Design review of a minibinder against a HicB-like antitoxin

The target was a HicB-like antitoxin domain-containing protein from Campylobacterales, and the sequence used may represent a single domain. Its site combined a helical face, largely nonpolar with acidic residues at one end, and a neighbouring patch of strands and loops.

Target sequence: MKKNLDYYMNLDYEIIVKKVKPEDGAGWFAYYKDFKGVMGDGESADEALQSAQEAFKAFVTVMLESKESIAEPNEADKSLRINISMPERLVKKIDDFIAPLHLTRSAFLQKVAMKEIGA

Starting binder, 83 residues: MSEEEKKELKLKVLKILDEFFQNLKNPLKLRQAIKQFKGELSEEEIKLAIELAKENGFSYKDIYILAQGFFTNEEAVEILRKV

Co-folded model of the target and the binder:
Amino acid sequence: MKKNLDYYMNLDYEIIVKKVKPEDGAGWFAYYKDFKGVMGDGESADEALQSAQEAFKAFVTVMLESKESIAEPNEADKSLRINISMPERLVKKIDDFIAPLHLTRSAFLQKVAMKEIGA
Amino acid sequence: MSEEEKKELKLKVLKILDEFFQNLKNPLKLRQAIKQFKGELSEEEIKLAIELAKENGFSYKDIYILAQGFFTNEEAVEILRKV
Repeated sequence: MKKNLDYYMNLDYEIIVKKVKPEDGAGWFAYYKDFKGVMGDGESADEALQSAQEAFKAFVTVMLESKESIAEPNEADKSLRINISMPERLVKKIDDFIAPLHLTRSAFLQKVAMKEIGA
Repeated sequence: MSEEEKKELKLKVLKILDEFFQNLKNPLKLRQAIKQFKGELSEEEIKLAIELAKENGFSYKDIYILAQGFFTNEEAVEILRKV
């Protein structure tokens, strides 16, 4: 099956709608949780939502035409299984380090990786 | 426009691009940055920002988000089709 515009427009993406303080520009603002740069504005919550949906439709159109991948809902929350190879001594040192911290290997590696890339 | 003025404009735009892309994961801050930049940059300067983003290896997705912030959805699509 080809994943076309209709496919993505019918997926269960979460859209966040917020009222904006006067000092921040006032009005209403909406954005897609999985595409935080895809957003819309309006004088009402409904207008902001519709604006964000129009922005998403255009976004998907351009990404499909350019053969760019489009993340599906909550894809960032999904775990990927990866296989890695590490020296046994390093693995043992990691295990000894994390045991008193009540961390899994996976949690520790994620924490260190995020720290190194500045996330 | 003189060569010195072009260099100053390019440096200004590069700084703004850096600030823009640092805020991609914070929608409210990104919205605020776009509103600020619209008040500080002309349409021509924003088009220059898009060209500089391409030259500096920013992703197609991020360049589209930049264009969509400053132009209508239809205009942003057309700008990216010329890439």

All structures and all gains or losses in binding were computed, and none was checked by experiment.

At the start, binder helix 2 lay against the strands and loops around target F29, Y31 and M39, while binder helices 4 and 5 covered the target helix around A58, F59, V62 and M63. Each mutant was made from the reference, meaning the best design up to that point, and compared with it.

Checked in silico, Y64F looked like an upgrade, and it became the reference. In binder helix 4, the tyrosine had rested on target A58, F59, V62 and M63, and phenylalanine kept all of them. A hydroxyl is costly to bury without a partner, so removing it plausibly suited this nonpolar patch. The contacts alone did not explain the gain, since a few were lost elsewhere, including a hydrogen bond from binder R31 to the backbone of target D24.

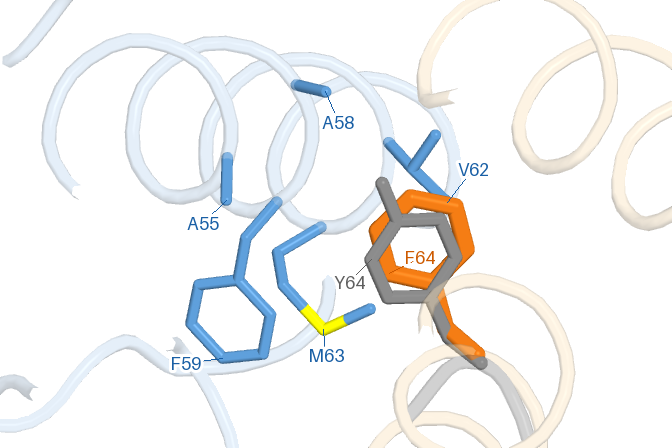
Y64F beside target A55, A58, F59, V62 and M63, with the old side chain gray, the new one orange and target residues blue. Only one of the repeated predictions is pictured each time, with dashes for its possible hydrogen bonds; some don't hold up in repeat predictions, and the text doesn't count them.

After R31I/F64I, the binder was predicted to bind as before, and the reference stayed. In binder helix 2, isoleucine gave up the arginine's salt bridge to target D41 but kept F29 and reached M39. At binder position 64, the smaller side chain lost target A58, which binder V77 now touched. New nonpolar contacts may have offset the losses, though the two mutations could not be judged separately.

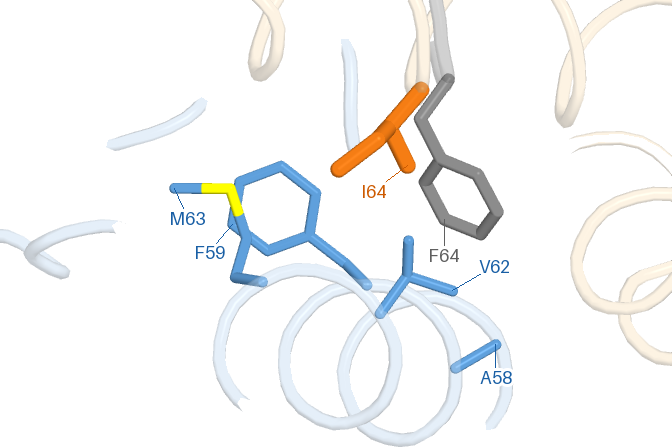
F64I with target A58, F59, V62 and M63.

Y60W was flagged by the predictions as probably indistinguishable from the reference and was not kept. The tyrosine, in binder helix 4, had touched target V62, M63, S66 and E68 and formed a hydrogen bond with S66. Tryptophan retained only the packing against S66 and E68, while binder V77 and L80 settled against the target helix. The larger ring brought no evident benefit, and the hydrogen bond appeared dispensable.

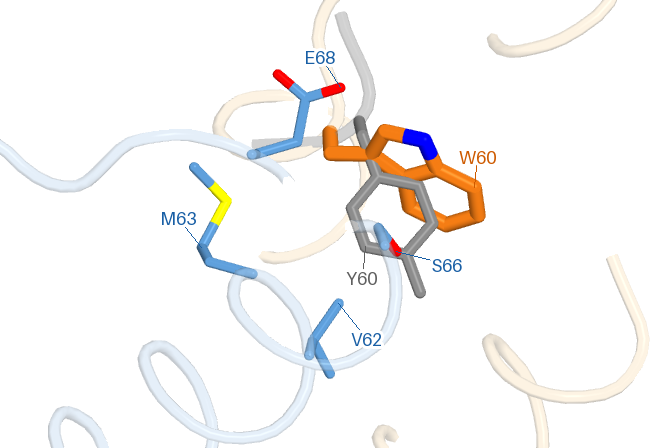
Y60W with target V62, M63, S66 and E68, the old binder overlaid on the new pose.

In the models, K61A looked like a wash, leaving the reference unchanged. The lysine in binder helix 4 had leaned on target F59, and alanine touched both F59 and M63. This suggested that the useful part of the residue lay close to the backbone and that its charge contributed little.

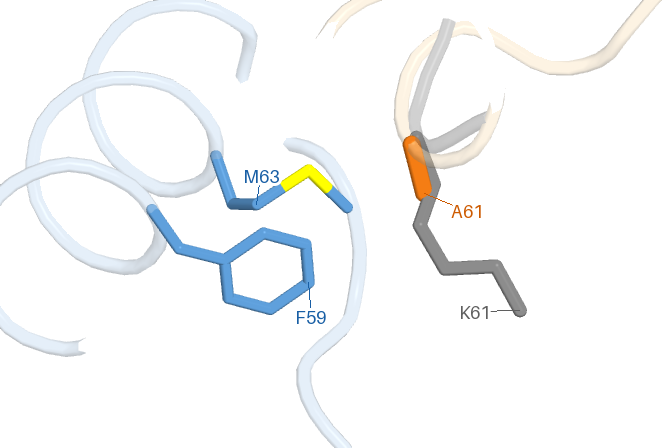
K61A with target F59 and M63.

After K25Y/P27W, the binder was predicted to bind more loosely, and the pair was dropped. In the binder loop before helix 2, tyrosine made firmer contact with target K36 than lysine had. Binder P27 had nestled against target F29, Y31 and K36, whereas tryptophan exchanged K36 for V20. Binder Q32 also lost its hydrogen bond to target D24. The added bulk may have displaced helix 2, although either ring could have been responsible.

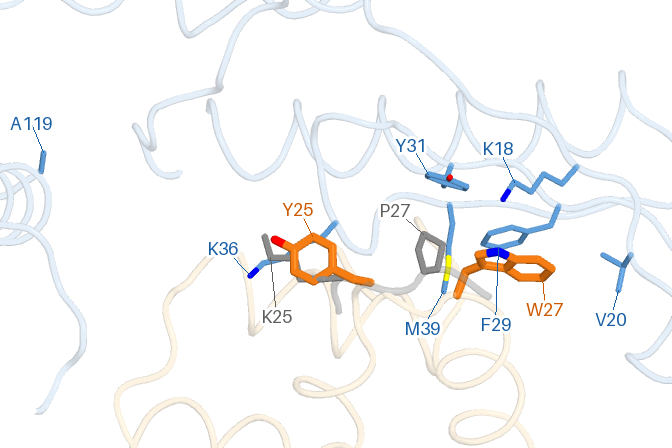
P27W and K25Y with target K18, V20, F29, Y31, K36, M39 and A119.

P27F/K35T was flagged in the modelling as probably looser than the reference and was set aside. Phenylalanine kept target F29 and Y31 but traded K36 for M39. Further along binder helix 2, K35 had only grazed target G25, and threonine made no lasting contact. Binder R31 came away from target F29, and the bond from binder Q32 to target D24 again disappeared. Both losing pairs had put an aromatic ring at binder position 27, which pointed to crowding there without isolating it.

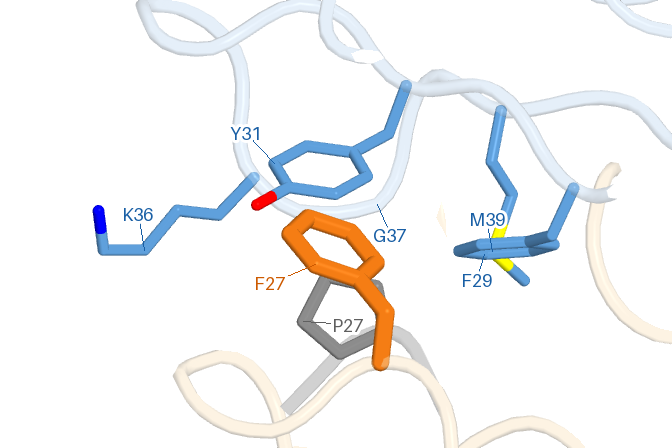
P27F with target F29, Y31, K36, G37 and M39.

Checked computationally, L24E/F64Y looked like a large downgrade and was discarded. L24, in binder helix 1, had brushed target K36 and G37, while binder F64 had sat on the nonpolar face of the target helix. The mutant could not be placed reliably on the target, so its contacts could not be read. Restoring the tyrosine undid the earlier gain, but the starting binder had formed an interface with that same residue. Suspicion therefore also fell on the new charge at position 24.

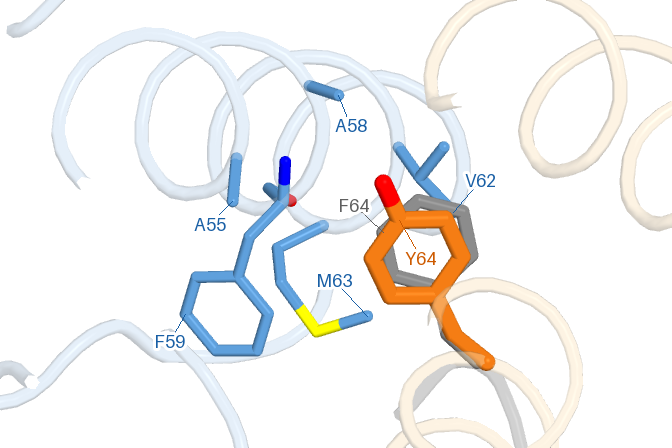
F64Y with target A55, A58, F59, V62 and M63.

After L24Q, the binder was expected to bind as before, and the reference stood. Glutamine still skimmed target K36 but no longer G37, and elsewhere binder K61 and I65 picked up target M63 and V38, respectively. This peripheral position evidently accepted a neutral polar side chain, so losing the leucine was unlikely to explain the preceding result.

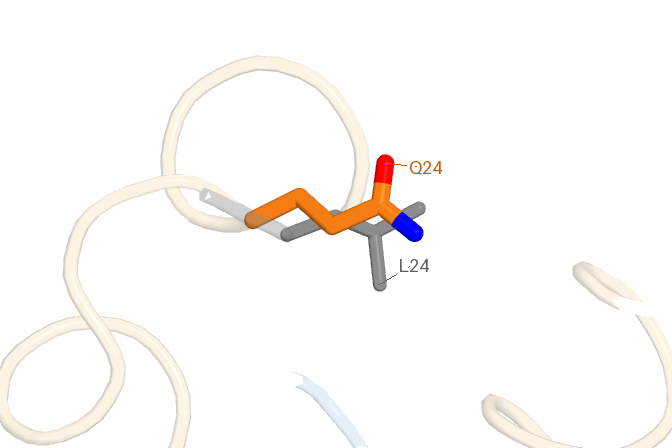
L24Q, with the old binder overlaid on the new pose and no target residue near enough to be drawn.

L28A/L30A was predicted to be weaker than the reference and was not carried forward. These leucines in binder helix 2 had rested on target F29 and M39, respectively. A28 still reached F29, but A30 made only glancing contact with M39, and binder Q32 lost its bond to target D24. Reduced cover over the methionine was a plausible cause, although neither alanine was tested alone.

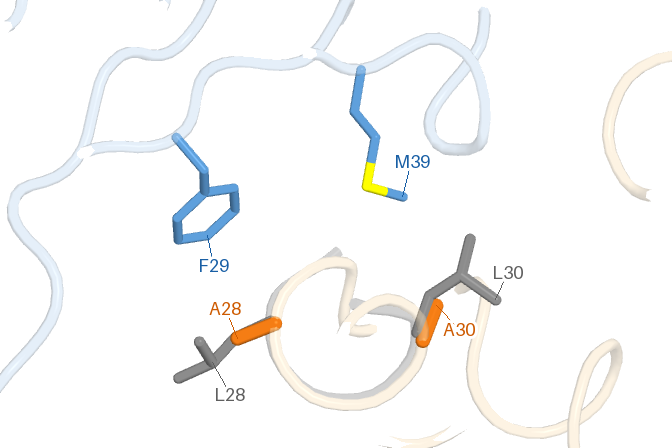
L28A and L30A with target F29 and M39, the old binder overlaid on the new pose.

In silico, Y60V/L80M looked like an upgrade, and it took over as the reference, with F64 retained. Valine kept target S66 and E68 while giving up V62, M63 and the hydrogen bond to S66. In binder helix 5, methionine packed against target V62, which leucine had scarcely reached. Binder K61 also gained target M63, and binder V77 gained target A58. The smaller residue and the longer one may together have seated the helices more closely, but the credit could not be divided.

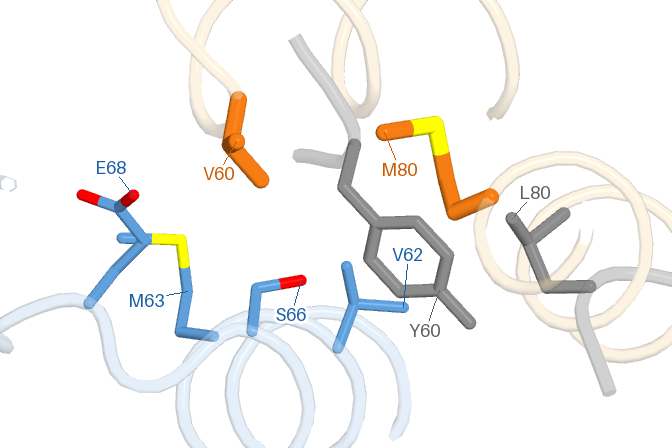
Y60V and L80M with target V62, M63, S66 and E68.

After Q32H, binding was expected to stay the same, and the mutation was left out. By this stage the glutamine in binder helix 2 only grazed target D24, and histidine had no persistent partner. Binder R31 recovered its hydrogen bond to the D24 backbone. Position 32 seemed to contribute little in this reference.

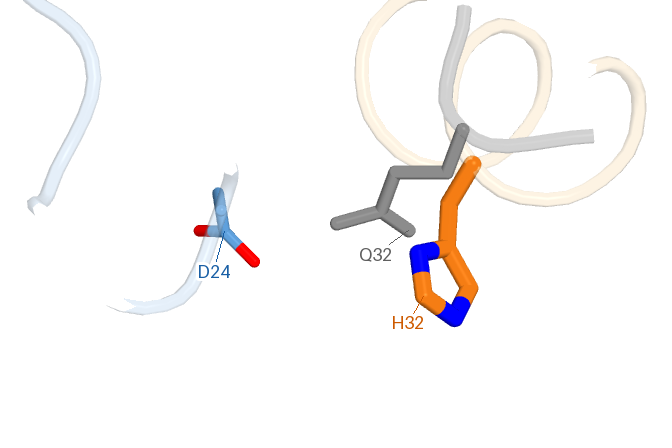
Q32H with target D24.

F64M was flagged by the predictions as probably tighter than the reference and replaced it. Methionine touched the same target residues as phenylalanine, A58, F59 and V62, while neighbouring binder I65 gained F59. A flexible, unbranched side chain may have followed this surface better than a rigid ring or the branched isoleucine tried earlier. As a lone mutation, it tied the predicted gain directly to position 64.

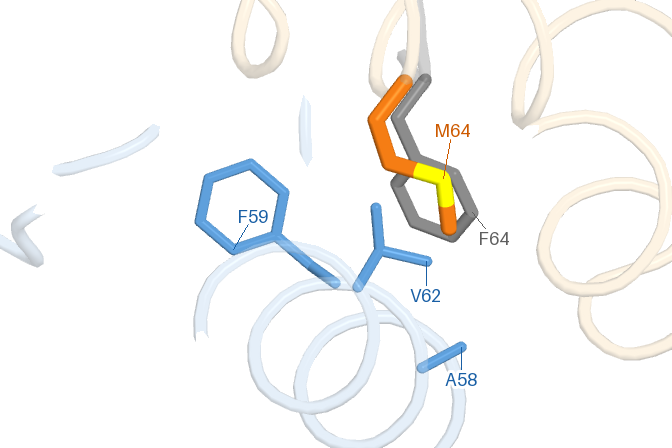
F64M with target A58, F59 and V62.

When modelled, E8K/R31K looked like a wash and was not adopted. Position 8, in binder helix 1, made no stable contact with the target with either charge. Lysine at binder position 31 preserved the arginine's contact with target F29 and its salt bridge to D41, and added packing against M39 and D41. Either long basic side chain appeared able to serve there.

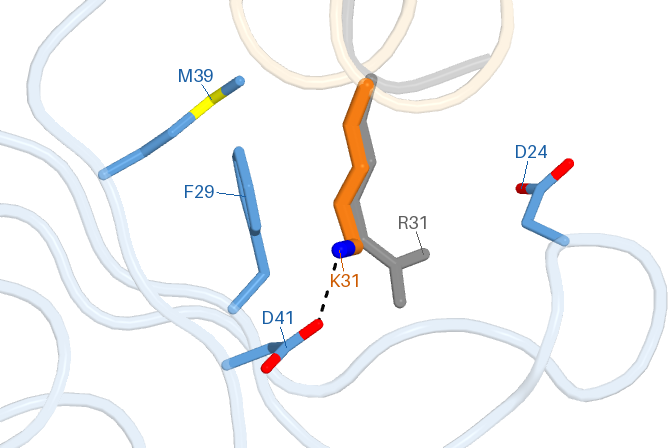
R31K with target D24, F29, M39 and D41.

After L24M/K25E, the binder was predicted to bind much as it had, so the reference was retained. Methionine, like leucine, only brushed target K36. Glutamate in the binder loop formed a salt bridge with that lysine, and binder L28 regained its packing on target F29. The charge pairing brought no net benefit, perhaps because an exposed salt bridge competes with water.

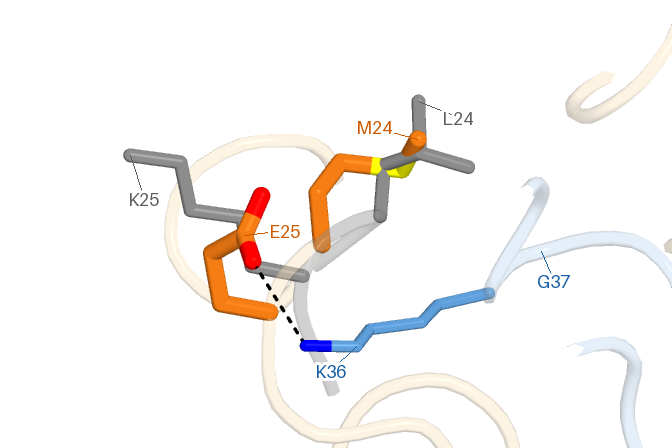
L24M and K25E with target K36 and G37.

L28E/V83L was flagged in the modelling as probably tighter than the reference, and both mutations were carried forward. Binder L28 had only light contact with target V20, D24 and F29. Glutamate packed against F29 and formed a salt bridge with K18 on a target strand. Meanwhile, binder R31 lost its bridge to target D41, and binder Q32 its bond to target D24. The binder's terminal residue, 83, had no steady contact before or after. E28 offered the more visible explanation, but an indirect effect of L83 remained possible.

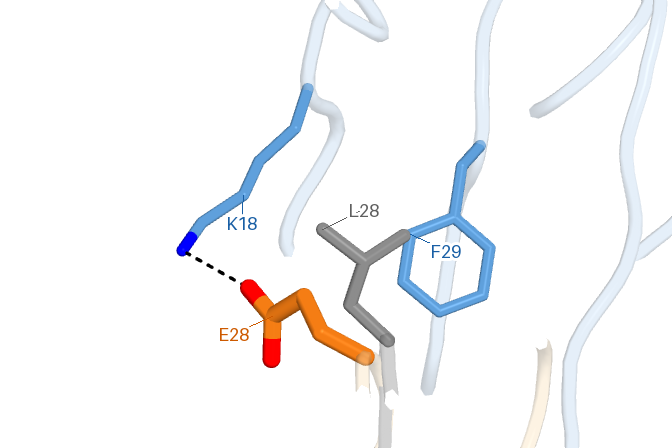
L28E with target K18 and F29, the old binder overlaid on the new pose.

Checked in silico, P27S/E28M looked like a wash, and the reference stayed. Serine kept target F29 and Y31 and replaced the proline's packing on K36 with a hydrogen bond to its backbone. Methionine held target F29 but gave up the bridge to K18, while binder R31 regained its bridge to target D41. These exchanges may have balanced, which suggested that a small residue suited position 27 and that the K18 bridge was replaceable.

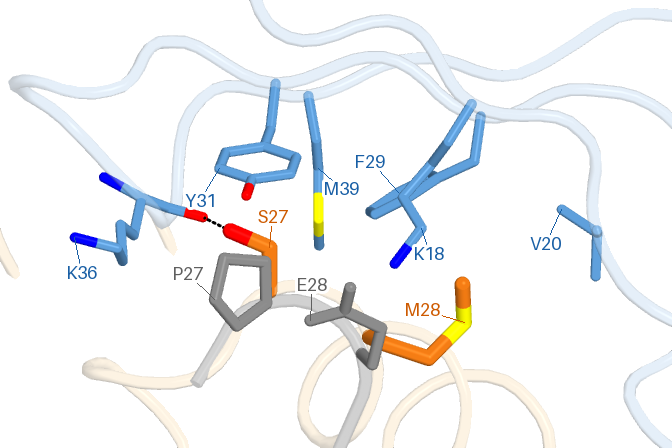
P27S and E28M with target K18, V20, F29, Y31, K36 and M39.

The best design overall carried L28E/Y60V/Y64M/L80M/V83L. It was predicted to bind far better than the starting binder, and its interface was modelled with confidence.

Final binder: MSEEEKKELKLKVLKILDEFFQNLKNPEKLRQAIKQFKGELSEEEIKLAIELAKENGFSVKDIMILAQGFFTNEEAVEIMRKL

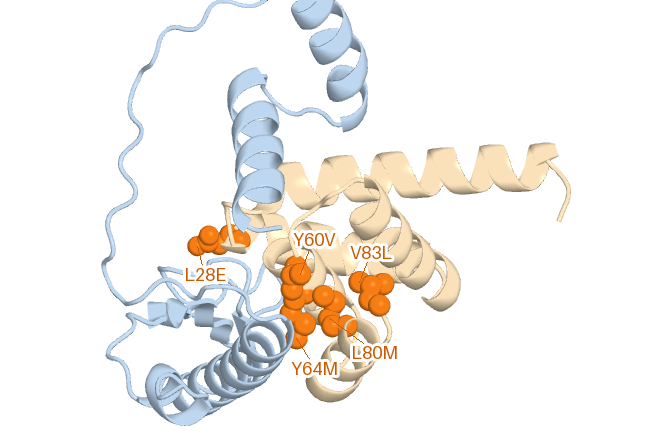
The whole final complex, with the target pale blue, the binder pale orange and side chains that differ from the start as orange spheres.

The predictions favored close nonpolar packing on target A58, F59 and V62. Methionine was the best residue tried at binder position 64, supported by I65, V77 and M80, with M80 having arrived alongside a compact V60. Around this core, binder Q68 bonded to the backbone of target A55 and binder R81 paired with target E65, though neither was mutated.

On the strands, the predictions favored proline or another small residue at binder position 27 against target F29 and Y31, and a leucine-sized hydrophobe at position 30 over target M39. Binder position 28 did well with a side chain long enough to lie along target F29, with glutamate also reaching K18. Extra salt bridges did not reliably help. The models argued against tyrosine at binder position 64 and, on the weaker evidence of paired mutations, against aromatic rings at 27, glutamate at 24, and trimming both 28 and 30 to alanine.